Designing an antibody against a Paenibacillus LytTR domain

This site on a LytTR family DNA-binding domain-containing protein from Paenibacillus mixes greasy side chains with charged and polar groups across strands, loops and a helix. An antibody has to cover the greasy parts without burying polar groups unpaired. All structures and binding effects here are computed predictions and may be mistaken.

The target: MEIYGVGASADGKDIQKFDLMEDVEYIKVRNKIPVFHTTKGVFYQVVTLKQLEAWLYPYGFRKLDKTNLVNIAKITKVDYENRLVYFENGSYTTVSIYKLPELKKMLEERDDIL

The starting antibody Fv: VH: QVQLVQSGAEVKKPGSSVKVSCKASGGSINDFIVSWVRQAPGQGLEWMGWIIPILGITNYAQKFQGRVIITADESSNTAYMELNSLKSEDTAVYYCAKIDWLFLMPPPSPDPSDEYIWGQGTMVTVSS VL: DIVLTQTPLSLPVSLGDQASISCRSSQSLLDSNGVNFLHWYLQKPGQSPKLLIYKASNRASGVPDRFSGSGSGTDFTLKISRVEAEDLGVYFCSQIVNFLQITFGAGTKLELK

This is the structural model for those sequences.
């Protein structure tokens, strides 16, 4: 599914397409705006994290911490001691202690399907 | 619900400039895209450009590139459109409009009532 | 630039008639997700435009079901099953397929015979 975002170009006219499920690893709020961390770069959208959570839930995105929304299919490793989830490119985001049991269950279900 | 209130009618001479304001209420101007559209008397709608206020990013229609400047001021919750080097064919009603980013997304926006909200329009008359 | 061509430019009707308005695009408005980024507006006399139909076929909030949109790619149609007095005005199609460019059709004036 192709979607649009504003790229982090210095010129500020960088509207780019990227694929929601293939390219997006996680979304994190920065300065009150959601930032899409993708394999093709960093992109912004003028929406709220709450709107994205509701909209992206059917596509396998889950809130793992207060300020993020994570593509569960893209997690490659979990550091349970430090509460970090990692992606193939070495980027990472946080998971709250309250979400760890749910995350373990989601990863088991994902891996059983594979 | 967001409302957009524009500045009053203006009469201008050829070669001068006009700056139309568009004040948002019921929401922050940083939460949406502001588009500018004009309509000459008895004519259709003509898109001029837009701004993403929170990012400060603008995009202008090619016809207006070099003559139009679109800005936004967070402290006054107001967008502005300035049109320079006015000609008689610039006589029109100028509208600002809110565009919701979710309206551009592949799934439909969850609340279509927020998708396109237009200001009341500002008549600009250019006469010698 | 994408050009939108509306036909007819003027549509005289009697109340209770069915009305049909065409919008043709110089380029496809169908994106890679199968969504048509074509919208319809009504501008009543002395008023700002108001959204009627978004993404070719979806009615905006509060729009009666006598309004319907159809079509895909380059050819789109707005239909009014039974015209009422409040439906009179100018109808515009609009596109924003790449977000970088917004264009409008010339308009179709729906008016009484």

Numbering is sequential along each chain. Every variant builds on the best design so far, and its edits are kept only if predicted binding improves.

We begin with light-chain N33D/L100P. N33 lies against target M1 and hydrogen-bonds to the backbone of target E2, while L100 grazes target I15. Our model estimates that the pair greatly diminishes binding. No reliable pose emerges. Aspartate cannot donate a hydrogen bond and proline constrains the backbone, so either could be responsible.

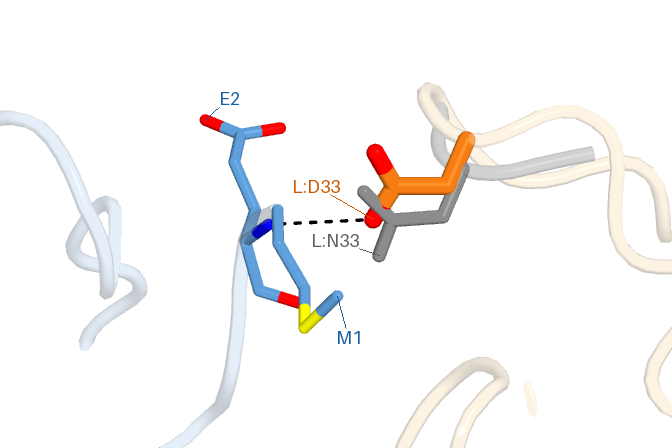
Light-chain N33D near target M1 and E2, with the old side chain gray, the new one orange and target residues blue. These views use one predicted model apiece and draw its polar contacts as dashes; only those that persist from model to model count as bonds in the text.

Heavy-chain L55G removes a CDR-H2 leucine resting on target V6, I33 and Y44. Predicted affinity roughly equals that of the best design so far, and leucine stays. Glycine only brushes Y44, but heavy-chain P108 reaches target Y59 and light-chain F99 reaches target Y4, perhaps compensating.

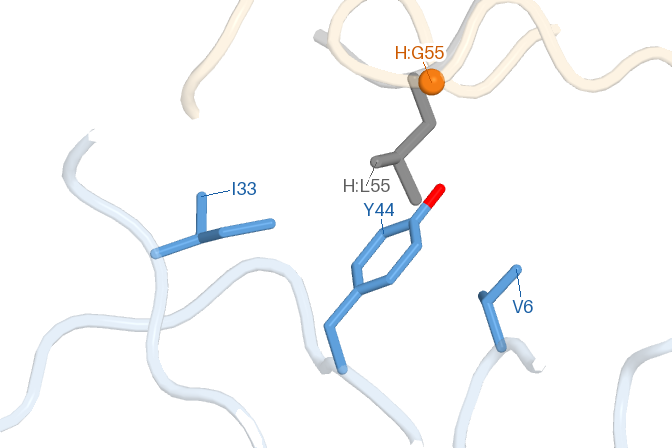
Heavy-chain L55G with target V6, I33 and Y44.

Heavy-chain P106L replaces a CDR-H3 proline nestled against target M1, I3 and W55. The expected effect on affinity is detrimental. Leucine merely skims target I3 and Q45, although heavy-chain P107 picks up M1. The proline ring probably shapes the loop to fit here.

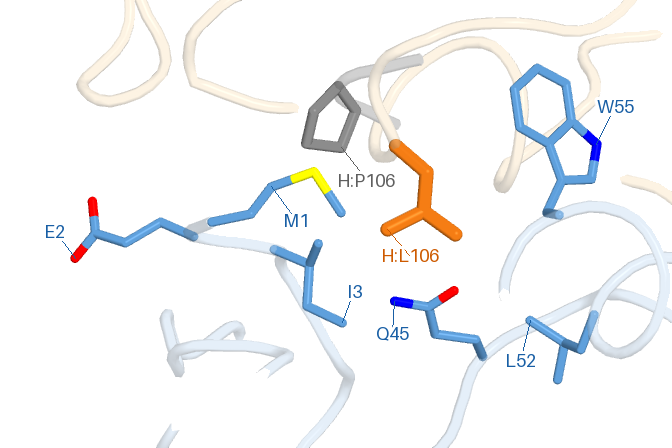
Heavy-chain P106L with target M1, I3, Q45 and W55.

Heavy-chain D31Q changes a CDR-H1 aspartate in glancing contact with target V46. Our model estimates that it boosts binding, so it is kept. Glutamine touches V46 just as lightly, and heavy-chain P108 gains target Y59. Shedding a charge may help, but the contacts do not really explain the gain.

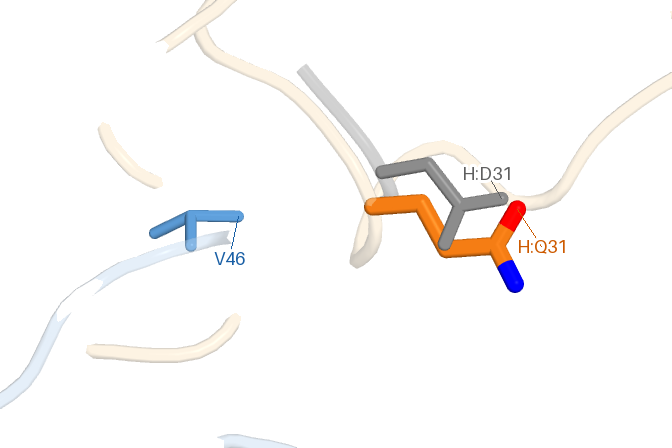
Heavy-chain D31Q beside target V46.

Heavy-chain M105Y swaps out a methionine lying against target Q45 and W55. Its predicted affinity trails that of the best design so far. Tyrosine hydrogen-bonds to Q45 and reaches target L52, yet heavy-chain P106 loses its packing and backbone hydrogen bond with W55, and heavy-chain I57 leaves target V6. The stiff ring seems to displace other contacts.

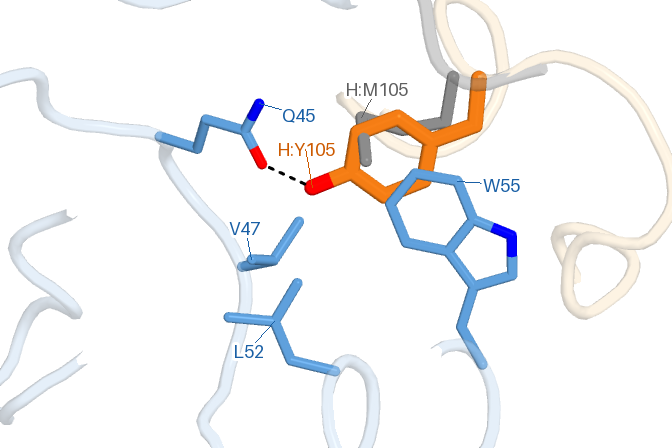
Heavy-chain M105Y with target Q45, L52 and W55.

Heavy-chain P108G removes the proline touching target Y59. Essentially no effect on affinity is expected, and proline stays. The glycine backbone hydrogen-bonds to target W55 while heavy-chain P106 stops doing so, which looks like an even trade.

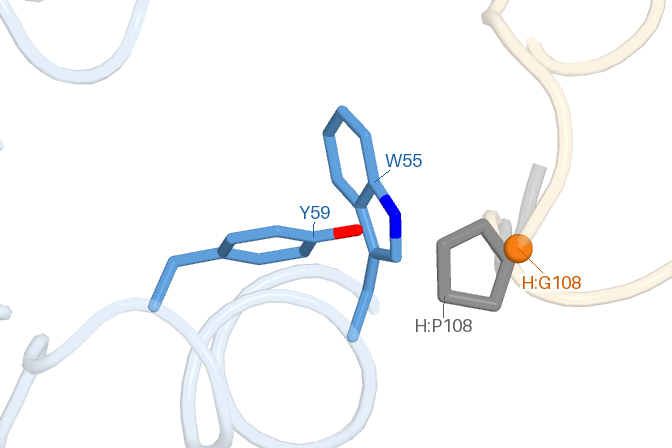
Heavy-chain P108G with target W55 and Y59.

Heavy-chain L55F/E115F changes the leucine on target V6, I33 and Y44, along with a CDR-H3 glutamate that has no lasting target contact. Our model estimates stronger binding, and both edits carry forward. F55 keeps V6 and Y44 and trades I33 for target K13, while F115 makes no lasting contact either. Heavy-chain L102 gains target W55 as P106 and P110 stop packing there, and heavy-chain M105 gains target I3 and Y4. The broader ring may cover the strands better, but the credit cannot be divided.

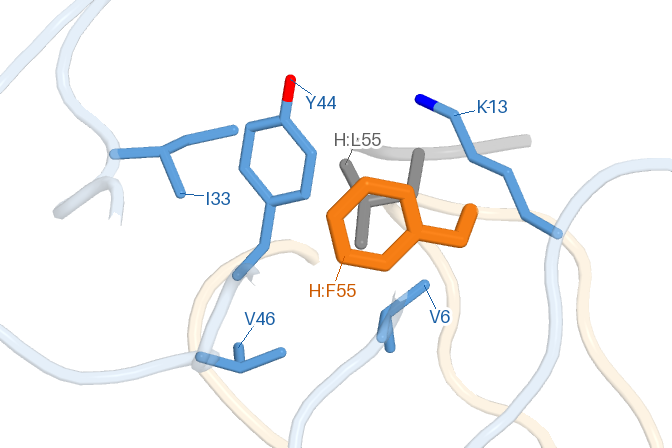
Heavy-chain L55F with target V6, K13, I33 and Y44.

Next, heavy-chain P107Y/S109P comes with light-chain L100K. P107 grazes target W55 and Y59, and neither S109 nor L100 holds a persistent contact. Predicted affinity exceeds that of the best design so far, so all three are kept. Y107 lies against target M1 and hydrogen-bonds through its backbone to W55, and P109 settles on target A54 and W55. K100 stays clear, and light-chain N98 leaves target Y4. A closer fit to the helix is the likely benefit, though no edit is isolated.

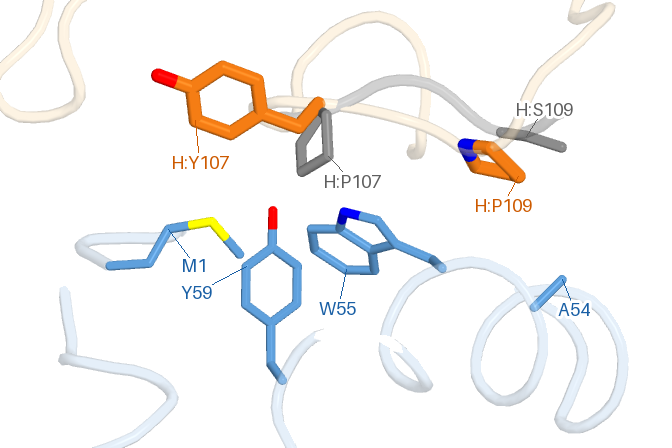
Heavy-chain P107Y/S109P with target M1, A54, W55 and Y59.

Heavy-chain F55H/Y107A alters the phenylalanine on target V6, K13 and Y44 and the tyrosine engaging target M1 and W55. The expected effect is detrimental. Histidine loses K13. Alanine and heavy-chain P106 pack against W55, but position 107 gives up M1 and its backbone hydrogen bond. Reduced nonpolar coverage at either position could account for this.

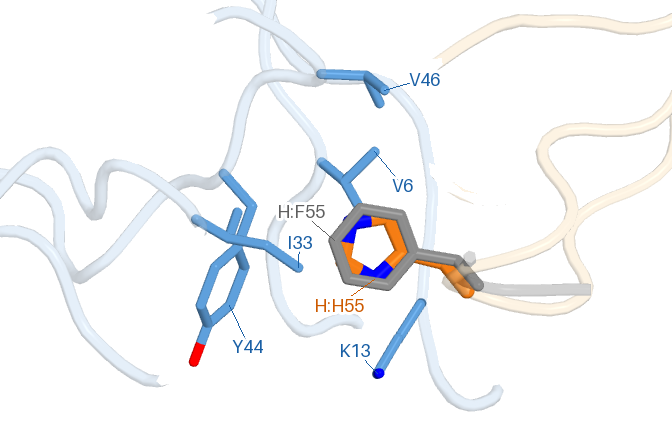
Heavy-chain F55H with target V6, K13 and Y44.

Heavy-chain P106L returns in the remodelled loop, where the proline touches target M1 and I3 and its backbone hydrogen-bonds to target W55. Our model estimates a large loss of binding. Leucine retains only M1. Heavy-chain L102 leaves target Q51, heavy-chain M105 leaves W55, and heavy-chain Y107 exchanges its hydrogen bond to W55 for packing. Again, proline appears to organize its neighbors.

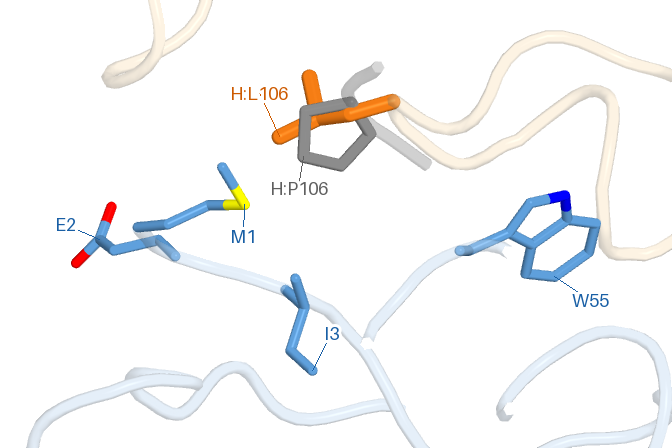
Heavy-chain P106L with target M1, I3 and W55.

Light-chain S32D replaces a CDR-L1 serine that hydrogen-bonds to target E2. Predicted affinity falls below that of the best design so far. Aspartate puts its negative charge beside the glutamate, and repulsion is the likely cost. The heavy chain shifts too: Y107 and P110 find new helix-side contacts, but M105 leaves target W55 and the P106 and Y107 backbones lose their bonds to it.

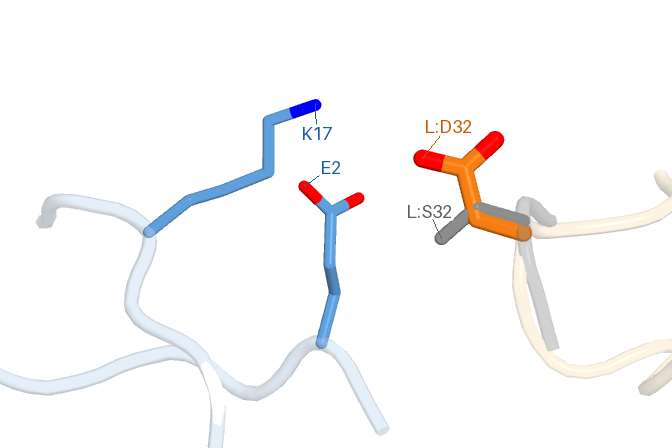
Light-chain S32D with target E2 and K17.

Heavy-chain F32M/D100R is combined with light-chain S32G. F32 brushes target V46, D100 hydrogen-bonds to target Q51, and S32 to target E2. The expected effect is severely detrimental. There is no dependable pose to inspect. Losing the polar partners of Q51 and E2 is a plausible cause, but the edits cannot be separated.

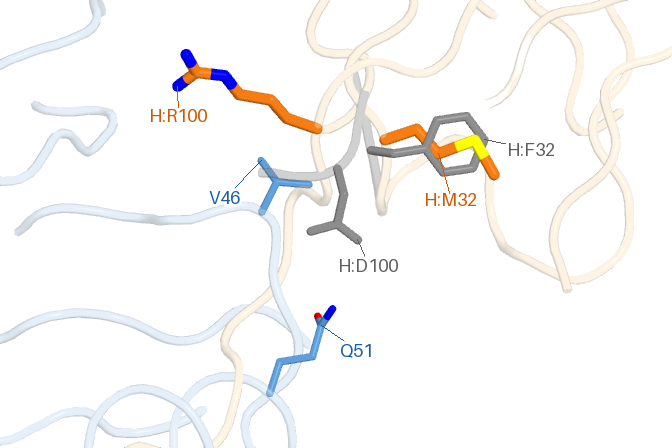
Heavy-chain D100R/F32M with target V46 and Q51, the variant overlaid on the earlier design's pose.

Heavy-chain Y107R changes only the tyrosine that touches target M1 and bonds through its backbone to target W55. Our model estimates that it weakens binding. Arginine preserves those interactions and even leans on W55, while heavy-chain M105 moves from target Y4 to Q45. The contacts explain little, though a neutral ring may suit this greasy patch better than a charge.

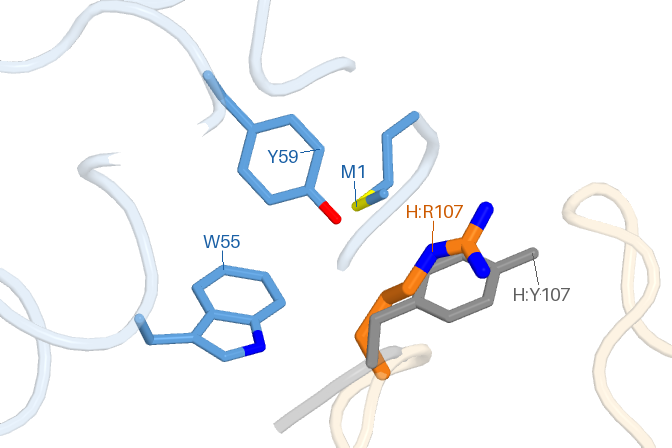
Heavy-chain Y107R with target M1, W55 and Y59.

Heavy-chain F55L/Y107P/P109S restores three starting residues. F55 covers target V6, K13 and Y44, Y107 engages target M1 and W55, and P109 sits on target A54 and W55. Predicted affinity trails that of the best design so far. Leucine trades K13 back for target I33, P107 and S109 only skim W55, and heavy-chain L102 and M105 lose target W55 and Y4, respectively. The replaced residues appear to matter as a group.

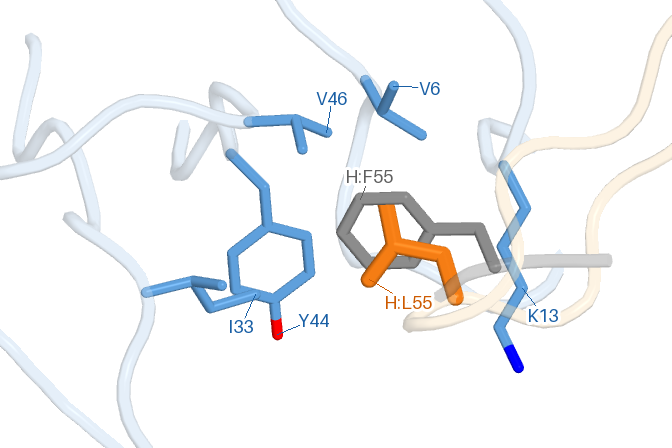
Heavy-chain F55L with target V6, K13, I33 and Y44.

Heavy-chain F55G/W101P/Y107P changes the same phenylalanine and tyrosine, plus the CDR-H3 tryptophan spanning target G5, Q45, V46 and V47. The expected effect on affinity is strongly detrimental. No trustworthy pose results. Earlier designs bound in the model with G55 or P107, which casts suspicion on losing the broad tryptophan ring, although that edit is never tested alone.

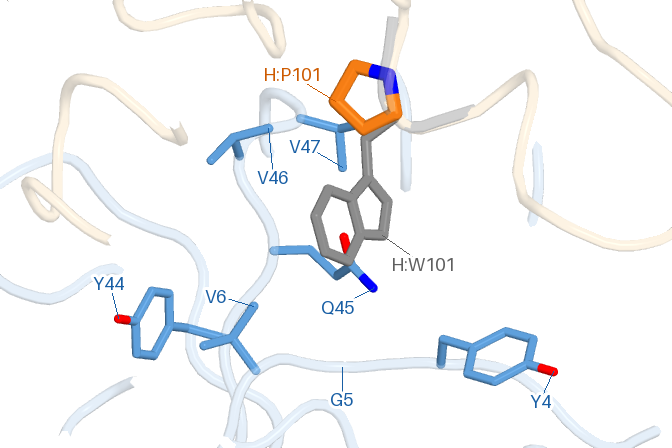
Heavy-chain W101P with target G5, Q45, V46 and V47.

Heavy-chain D100H replaces just the aspartate that hydrogen-bonds to target Q51. Our model estimates that binding drops sharply. Histidine makes no lasting target contact, heavy-chain L102 leaves Q51, and the heavy-chain P106 and Y107 backbones release target W55. The small carboxylate probably anchors CDR-H3 against the helix.

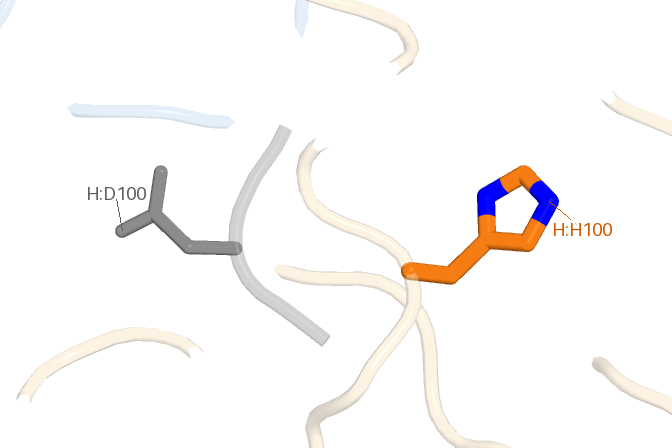
Heavy-chain D100H, with the old binder overlaid on the new pose and no target residue close enough to draw.

Heavy-chain I57Y/L102V changes an isoleucine on target V6 and K13 and a leucine on target V47, Q51 and W55. Predicted affinity is lower than that of the best design so far. Tyrosine trades V6 for target D14 and I15, hydrogen-bonding to D14, while the shorter valine keeps only W55. Heavy-chain Y107 finds new contacts, including target Q45, but M105 packing and the P106 and Y107 backbone bonds to W55 disappear. The loosened grip on the helix plausibly outweighs the additions.

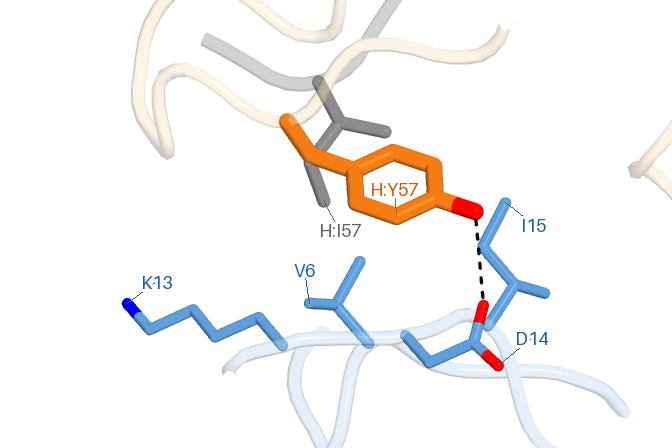
Heavy-chain I57Y with target V6, K13, D14 and I15.

The best design overall carries heavy-chain D31Q/L55F/P107Y/S109P/E115F and light-chain L100K. It has a confidently modelled interface and is predicted to bind far better than the start.

Its sequence: VH: QVQLVQSGAEVKKPGSSVKVSCKASGGSINQFIVSWVRQAPGQGLEWMGWIIPIFGITNYAQKFQGRVIITADESSNTAYMELNSLKSEDTAVYYCAKIDWLFLMPYPPPDPSDFYIWGQGTMVTVSS VL: DIVLTQTPLSLPVSLGDQASISCRSSQSLLDSNGVNFLHWYLQKPGQSPKLLIYKASNRASGVPDRFSGSGSGTDFTLKISRVEAEDLGVYFCSQIVNFKQITFGAGTKLELK

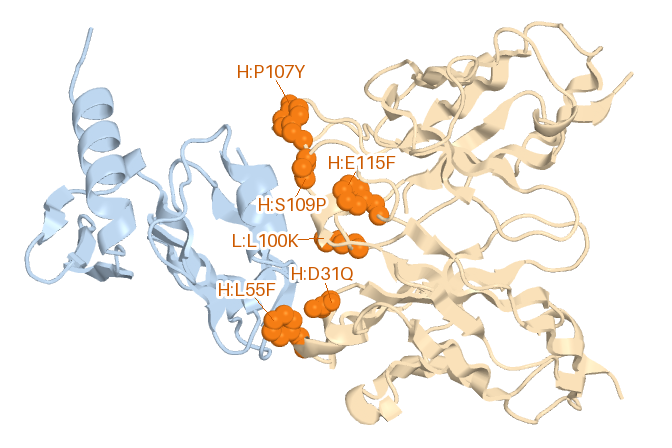
The final complex, with the target pale blue, the binder pale orange and side chains that differ from the start as orange spheres.

The predictions favor a well-shaped, largely nonpolar CDR-H3 with a polar anchor. In the heavy chain, that means aspartate at 100 for target Q51, tryptophan at 101 over target G5 and Q45 to V47, and leucine at 102 and flexible methionine at 105 against target W55. It also means proline at 106 and tyrosine at 107, covering target M1 with their backbones bonded to W55, and probably proline at 109. Phenylalanine at heavy-chain 55 suits target V6, K13 and Y44, though its own contribution is uncertain, and neutral glutamine is preferred to aspartate at heavy-chain 31. In the light chain, the predictions favor keeping the neutral hydrogen-bond donors S32 and N33 beside target E2. They argue against negative charge near E2, against replacing heavy-chain D100 or P106, and against winning a new hydrogen bond at the expense of the hold on target W55.